Q: The target is an HTH LytTR-type domain-containing protein from Cytophagales.

Target sequence: MPAPPHDQHLFVKVNKKMVRVNFEELLFIEAMSDYSVLVLDKQKLIVYSTLKSLEERLPESFSARVHRSYIVNTRRIDVVEDHMLAFSKHEVPVSKSYQEGFYRRLRGI

Starting nanobody, numbered sequentially along the chain: QVQLQESGGGLVQAGGSLRLSCAASGRISTFNLMGWYRQAPGKERELVATISSGGYTRYADSVRGRFTIARDNAKNTVYLQMNSLNPEDTAVYYCNALDTNINSPRNKLYWGQGTQVTVSS

The predicted pose of the binder on its target:
């Protein structure tokens, strides 16, 4: 049995504090300069981690790398249109090299 | 439009000091993170130091103990005090500022145009 959604989380270091991030609150992660910004429902967290490192800590069942600068929570996508993913008011592009794998995965759901 | 302008670069002898400043202008709010990066010819840009709006700092190992980052939130200005400079510190220094306001649909990262720092032996 998969764990209930509220039991799925990770801890990230934000300003020297370990902060719990519940996966159900996570919309997407954007790499910016030497850090990544975790965009949640009600906050944004700046962490000094690469997308590669963060990707290894996220379950494949709900997360996908869609761009060299973006990892998304596939269960929080509101709309898919013209290779753009909408998350409430945010938009995230799916770059060409990631499109085939991403859409295959979407159809296999 | 937000614009970042660096100042304080120049030529200095090894062992000397410089203080860089970067002021933000335009329509701005307090930035969540401000920082300094540098790029020497033929090398990738690298982090030098960052400082959050709450005052938390991070330094590259190569500059720890020699450089100090500080910010004035009221002026939206970030500073880099560089002491005990050596020739390996020669680079173009760029400031940046990150706006991750929760009410904005996009995270916004702004870069300055850079200021040259040259350390002679």
């Amino acid at each position: 049995m998969p764990a209930p959604p509220h039991d799925q989380h990770l801890f990230v270091k934000v300003n020297k504090k370990m902060v719990r991030v519940n996966f159900e609150e996570l919309l997407f992660i954007e790499a910016m300069s030497d850090y990544s910004v975790l965009v949640l429902d009600k906050q944004k967290l700046i962490v000094y981690s690469t997308l590669k490192s963060l990707e290894e800590r996220l379950p494949e069942s709900f997360s996908a790398r869609v761009h060299r600068s973006y990892i998304v929570n596939t269960r929080r996508i509101d709309v898919v249109e013209d290779h753009m993913l909408a998350f409430s008011k945010h938009e995230v592009p799916v770059s060409k090299s990631y499109q085939e794998g991403f859409y295959r995965r979407l159809r296999g759901i | 439009q937000v614009q970042l302008q660096e100042s304080g670069g120049g030529l200095v002898q090894a062992g000397g000091s410089l203080r860089l400043s970067c002021a933000a202008s335009g329509r701005i709010s307090t930035f969540n993170l401000m920082g300094w990066y540098r790029q020497a010819p033929g090398k990738e840009r690298e982090l030098v130091a960052t400082i959050s709006s709450g005052g938390y700092t991070r330094y590259a190992d190569s500059v720890r103990g020699r450089f100090t980052i500080a910010r004035d939130n009221a002026k939206n200005t970030v500073y880099l005090q560089m002491n005990s400079l050596n020739p390996e510190d020669t680079a173009v220094y760029y400031c940046n500022a990150l706006d991750t306001n929760i009410n904005s649909p996009r995270n916004k990262l702004y870069w300055g145009q850079g200021t040259q720092v040259t350390v002679s032996s």

A: All structures and binding changes here are computed predictions, with no measurement to confirm them.

Q: Up, down or flat: predicted binding after T100D, N101D and S104Y in the binder's CDR3?

A: Far down. In the starting design, T100 rests against the target's V37 and K44, while the backbones of N101 and S104 hydrogen-bond to that lysine. The mutant has no reliable pose. Added charge or bulk may disturb this close-fitting loop, but no single substitution can be blamed.

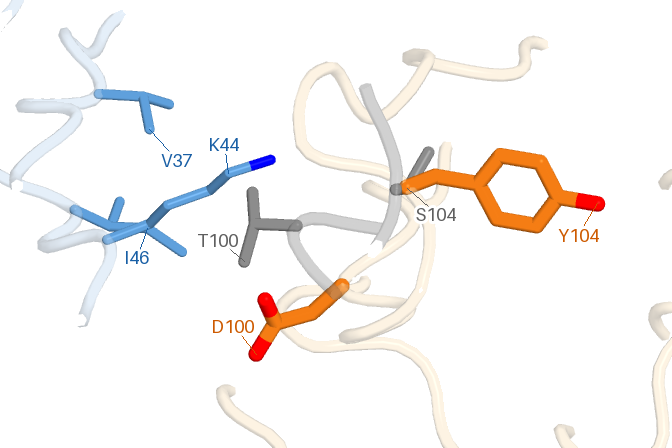
T100D and S104Y overlaid on the earlier pose near target V37, K44 and I46, with old side chains gray, new ones orange and target residues blue. Here and below, any dashes link polar atoms that lie close in one sampled model; only those that persist from model to model count as bonds in the text.

Q: What is the expected binding outcome of L98I, in CDR3?

A: Probably improved binding. Leucine touches the target's M32, Y35 and I46, and isoleucine keeps M32 and Y35. The binder's T100 takes over contact with I46, and its N103 gains a backbone hydrogen bond to target K89, although framework Y37 loses its bond to target S33. Branching nearer the backbone may help the loop settle on this hydrophobic patch. L98I enters the working design.

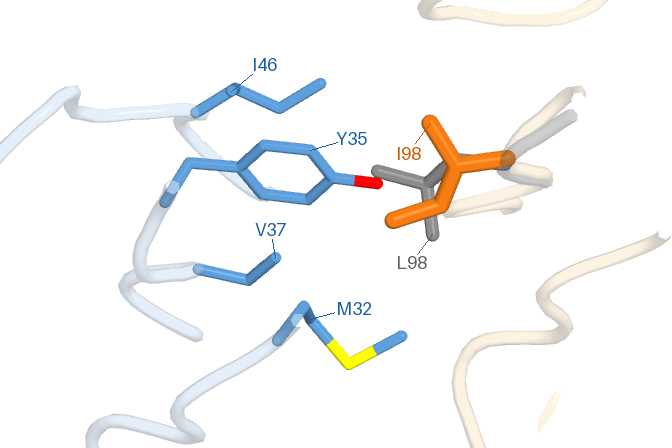
L98I with target M32, Y35, V37 and I46.

Q: The predicted verdict on P105L, in CDR3?

A: Detrimental. Like proline, leucine lies against the target's K89 and bonds through its backbone to H90. However, the binder's N103 and S104 lose their backbone hydrogen bonds to target K89 and K44, respectively. The larger side chain may shift the neighboring loop, so P105 stays.

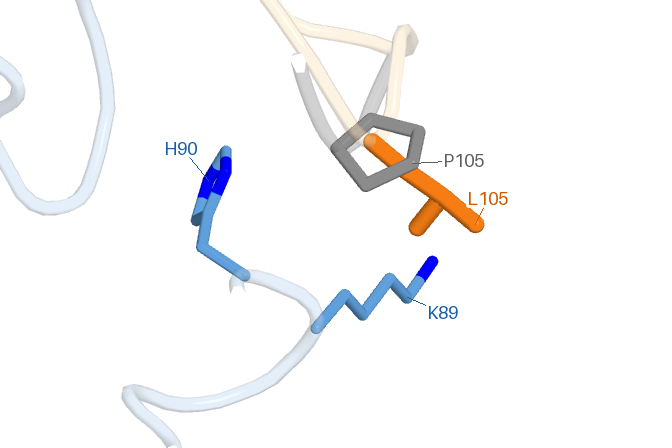
P105L with target K89 and H90.

Q: In the computational model, do T50N and Y56D in CDR2, with T100H in CDR3, tighten or loosen the complex?

A: They loosen it greatly, leaving the pose uncertain. In the working design, T50 hydrogen-bonds to the target's Y48, Y56 covers N15 and K16, and T100 nestles among V37, K44 and I46. Histidine could crowd that last site, but its effect is not separated from the others.

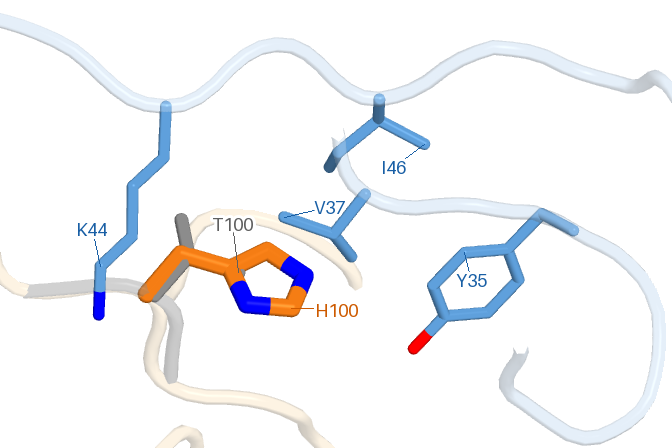
T100H with target Y35, V37, K44 and I46.

Q: Is the combination of N32K in CDR1, R58L in CDR2 and T100S in CDR3 predicted to be harmful or helpful?

A: Very harmful, and no dependable pose emerges. The binder's N32 only grazes target I46, while R58 leans on target Y48. Serine lacks the methyl group that T100 can offer the target's V37 and I46, which is a possible cost, though either accompanying substitution could also be responsible.

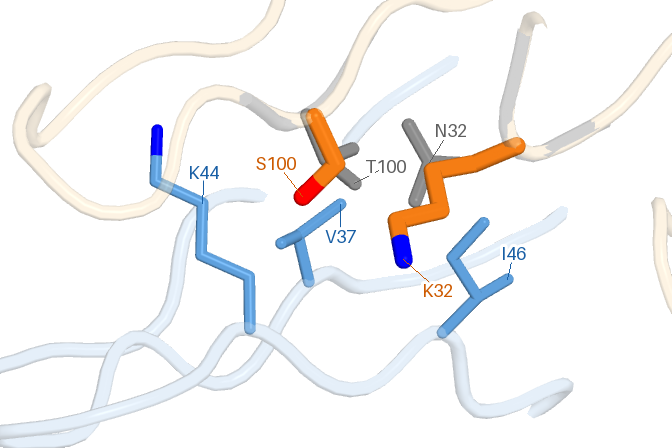
T100S and N32K overlaid on the earlier pose near target V37, K44 and I46.

Q: Is the CDR3 mutant P105Q predicted to bind more tightly than the working design?

A: No, much more weakly. Proline sits by the target's K89 and H90, but with glutamine the model cannot place the binder with confidence. Together with the leucine result, this suggests that longer side chains fit poorly here.

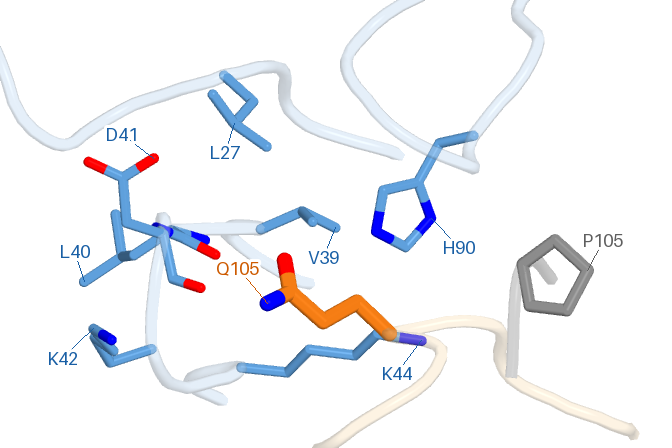
P105Q overlaid on the earlier pose near target V39, K42, K44 and H90.

Q: Up, down or flat: modelled binding after N32F, Y56G and I98V, one in each CDR?

A: Sharply down, without a trustworthy pose. The mutant puts a ring where the binder skims target I46, removes the ring lying on target N15 and K16, and shortens the side chain against target M32 and Y35. Crowding and lost packing are both plausible, and this mutant cannot distinguish them.

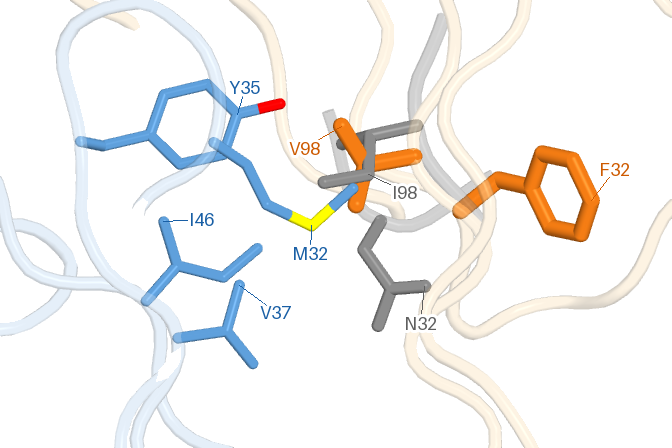
I98V and N32F with target M32, Y35, V37 and I46.

Q: What is the expected binding outcome of T100Y alone?

A: Probably much diminished binding, with no settled pose. Threonine fits among the target's V37, K44 and I46, where tyrosine's ring is likely too large. This time the loss belongs to binder position 100 itself.

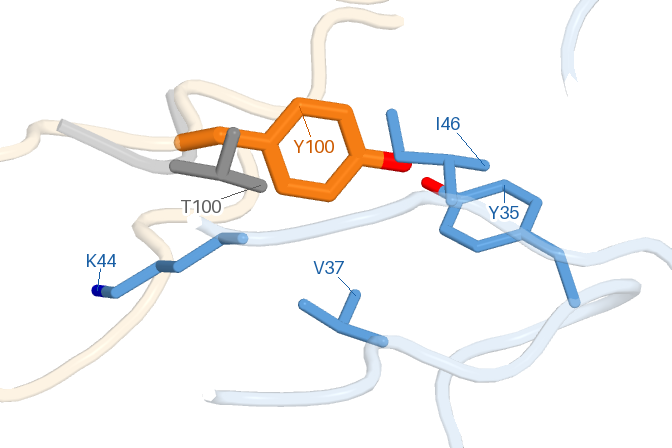
T100Y overlaid on the earlier pose near target Y35, V37, K44 and I46.

Q: The model's verdict on L109V, in CDR3?

A: Beneficial. Valine keeps leucine's contact with the target's M32, and the differences appear elsewhere. The binder's N32 now meets target I46, and framework L47 meets target D34. Binder T50 switches its hydrogen bond from target Y48 to Y35, while binder I98 loses touch with Y35. The shorter side chain may let the nanobody seat itself differently. L109V is carried forward.

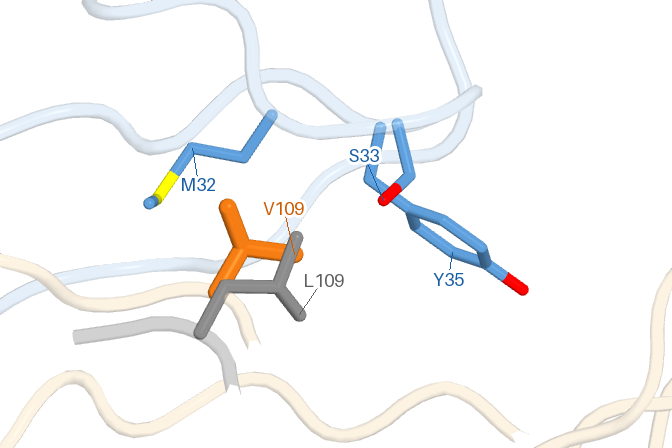
L109V with target M32, S33 and Y35.

Q: In the model, does L33V in CDR1 tighten or loosen the complex?

A: It loosens it. Valine still touches the target's Y35 and I46, and the binder's I98 regains Y35, but binder N32 loses I46. Leucine's extra reach probably fills this hydrophobic spot better, so it stays.

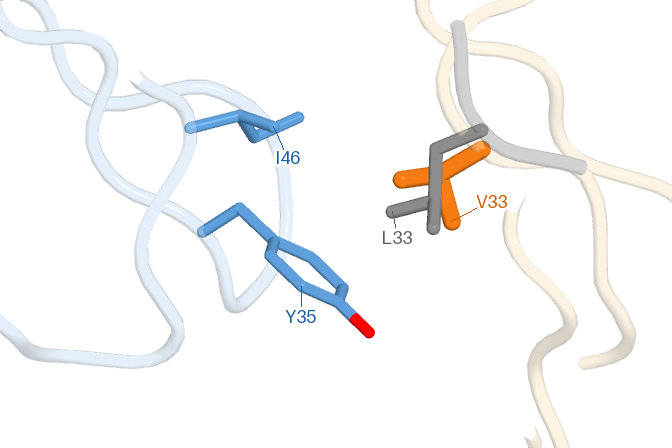
L33V with target Y35 and I46.

Q: Are R58H in CDR2, with P105S and V109Q in CDR3, computed to be harmful or helpful?

A: Helpful. Histidine takes over arginine's packing on the target's Y48. Serine keeps proline's contacts with target K89 and H90, consistent with a small residue fitting there. Glutamine still touches target M32, and its amide can also serve a polar partner: it gains a hydrogen bond to target S33 as the binder's N96 loses one. None can be credited individually, and all three join the working design.

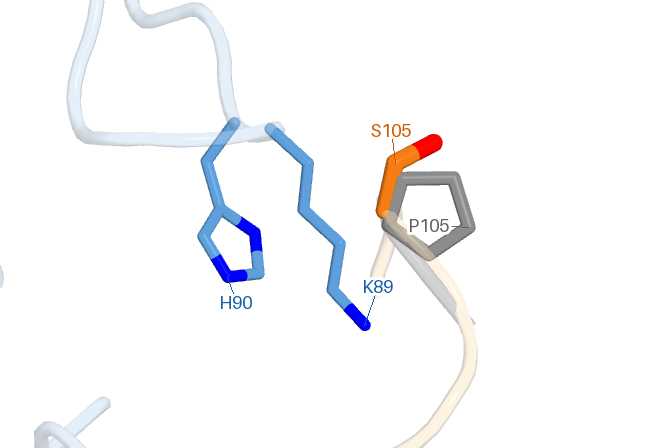
P105S with target K89 and H90.

Q: Is the CDR3 mutant N107L expected to bind more tightly than the working design?

A: No, binding is predicted to be far weaker, and the pose is unresolved. Asparagine hydrogen-bonds to the target's E30 and K44 while resting on M32. Leucine is similar in size, but its side chain cannot form those bonds, and it would probably bury charged groups without a partner.

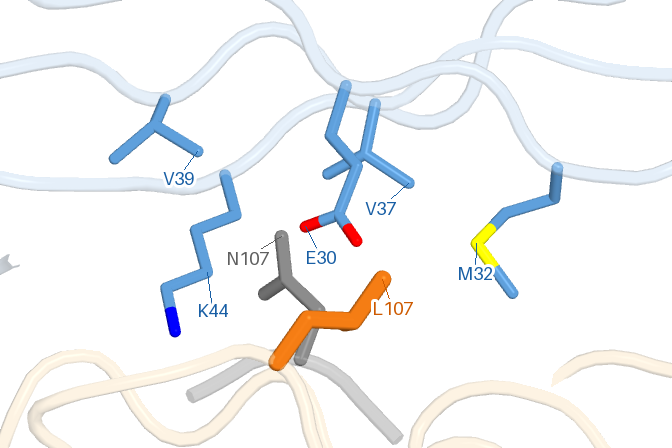
N107L with target E30, M32, V37, V39 and K44.

Q: Up, down or flat: computed binding after T50Y in CDR2, with I102W and Q109H in CDR3?

A: Steeply down, with no convincing pose. In the working design, T50 packs against and hydrogen-bonds to the target's Y35. I102 lies along target K42, Q43 and K44, with a backbone bond to K89, and Q109 reaches target M32 and S33. Each substitution brings a ring into an occupied site, so crowding is plausible, though its source is unclear.

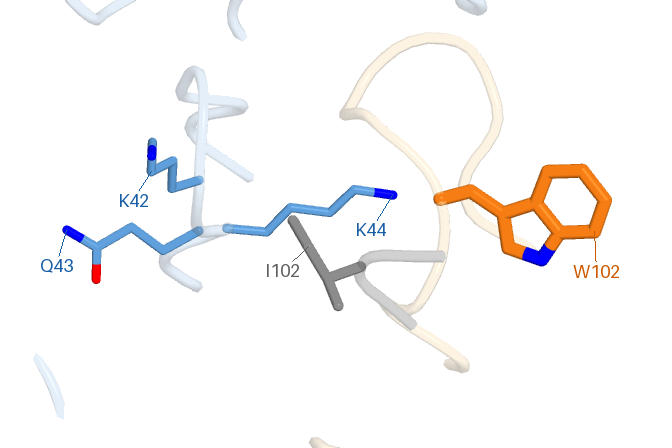
I102W overlaid on the earlier pose near target K42, Q43 and K44.

Q: What is the expected binding outcome of T57G in CDR2, with I102F and N107D in CDR3?

A: Probably greatly diminished binding, and the binder's placement is doubtful. T57 merely brushes the target's K16, whereas I102 and N107 both engage target K44. Phenylalanine adds bulk, and aspartate replaces a hydrogen-bond donor with a negative charge near target E30. Repulsion would fit the idea that position 107 needs its neutral amide, but this mutant does not isolate it.

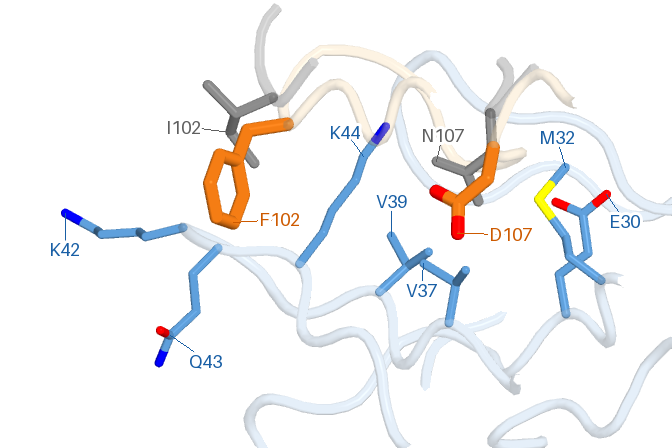
I102F and N107D overlaid on the earlier pose near target E30, M32, K42, Q43 and K44.

Q: The predicted verdict on H58P in CDR2, with N96A and I102V in CDR3?

A: Strongly detrimental. Proline still touches the target's Y48, but alanine gives up N96's faint contact with target S33. Valine keeps target Q43 and the backbone bond to K89 while losing K42 and K44. The binder's T50 also loses its hydrogen bond to target Y35, though binder I98 gains contact there. Reduced cover of the lysines' carbon chains may contribute, as may proline's constraint on the CDR2 backbone.

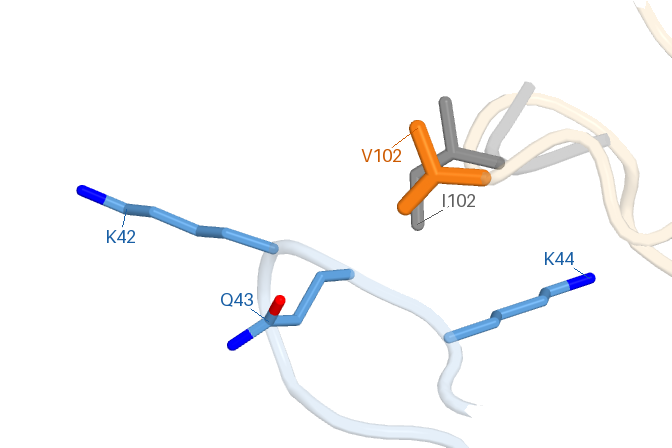
I102V with target K42, Q43 and K44.

Q: In the model, does N96G alone tighten or loosen the complex?

A: It loosens it. Asparagine only just reaches the target's S33, and glycine makes no lasting contact. So small a difference hardly explains the result. Both alanine and glycine remove an amide that may help support the base of CDR3.

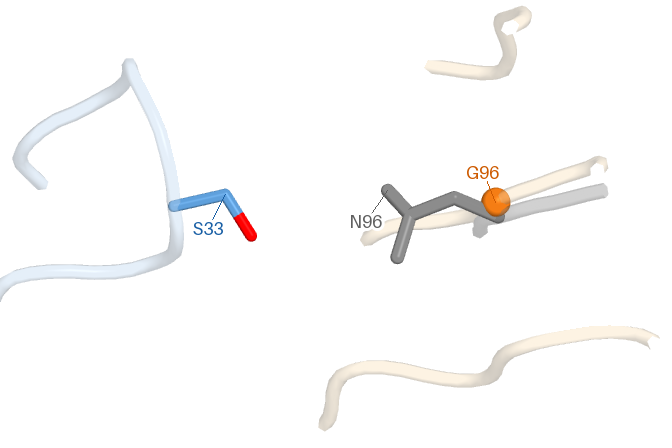
N96G with target S33.

Q: Is S52N in CDR2 predicted to be harmful or helpful?

A: Neither, it is roughly neutral. Serine scarcely reaches the target's N15, and the longer asparagine forms a hydrogen bond with it. That bond may do little more than replace bonds to water. The working design keeps S52.

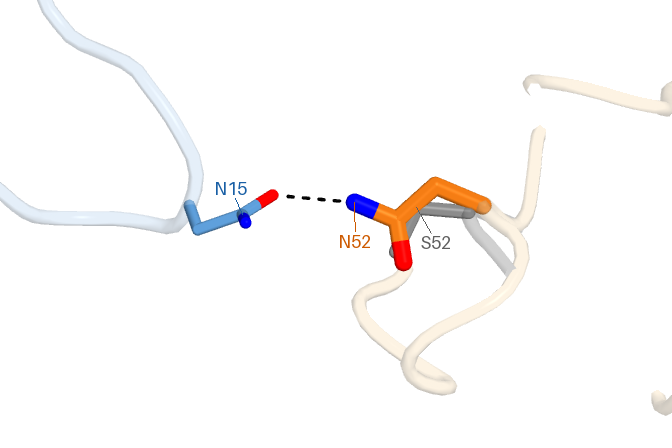
S52N with target N15.

Q: Is the CDR2 mutant Y56D predicted to bind more tightly than the working design?

A: No, binding is essentially unchanged. Aspartate touches the target's N15 and K16 just as tyrosine does, so the ring seems dispensable, and the negative charge brings no evident gain beside the lysine. This points toward T50N or T100H in the earlier mutant containing Y56D, although the working design has since changed. Y56 stays.

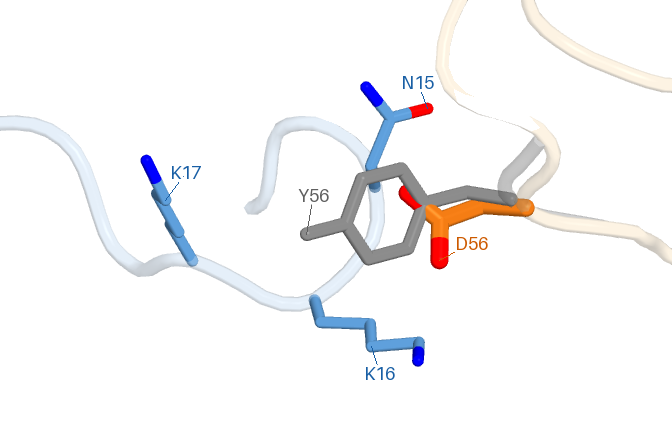
Y56D with target N15, K16 and K17.

Q: Which design comes out best overall?

A: The one carrying R58H, L98I, P105S and L109Q, the last reached by way of valine. It is predicted to bind far better than the starting nanobody, and its modelled interface is confident.

Final sequence: QVQLQESGGGLVQAGGSLRLSCAASGRISTFNLMGWYRQAPGKERELVATISSGGYTHYADSVRGRFTIARDNAKNTVYLQMNSLNPEDTAVYYCNAIDTNINSSRNKQYWGQGTQVTVSS

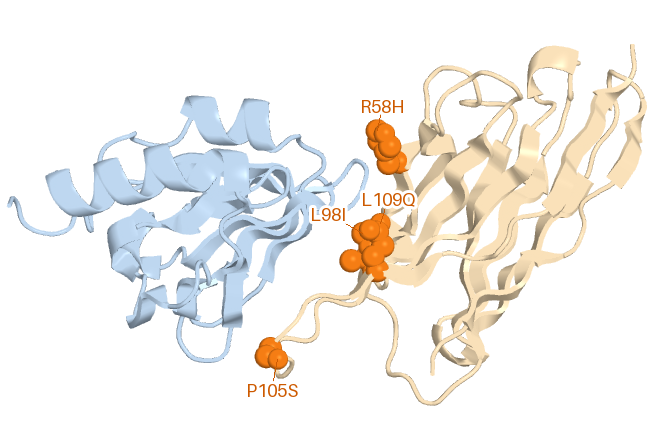
The whole final complex, with the target pale blue, the binder pale orange and side chains that differ from the start as orange spheres.

Q: What does this target want from a binder?

A: The predictions favor a close-fitting CDR3 against the target's M32, V37, K44 and I46, with backbone hydrogen bonds from binder residues 101 to 105 to target K44, K89 and H90. On the binder, they favor isoleucine at 98, compact threonine at 100, a small residue at 105, and asparagine at 107 to bridge target E30 and K44. I102 along target K42 to K44 looks worth keeping, though it is only ever changed in combination.

Around that loop, the preferred binder has leucine at 33 against target Y35 and I46, threonine at 50 bonding to Y35, and asparagine at 96. Position 109 does better with valine than leucine against target M32. Glutamine there, reaching target S33, is favored as part of a set with binder H58 and S105. Binder positions 52 and 56, by target N15 and K16, tolerate the polar substitutions tried.

The predictions argue against a large ring at binder position 100, longer side chains at 105, a hydrophobic replacement at 107, and trimming L33 or N96.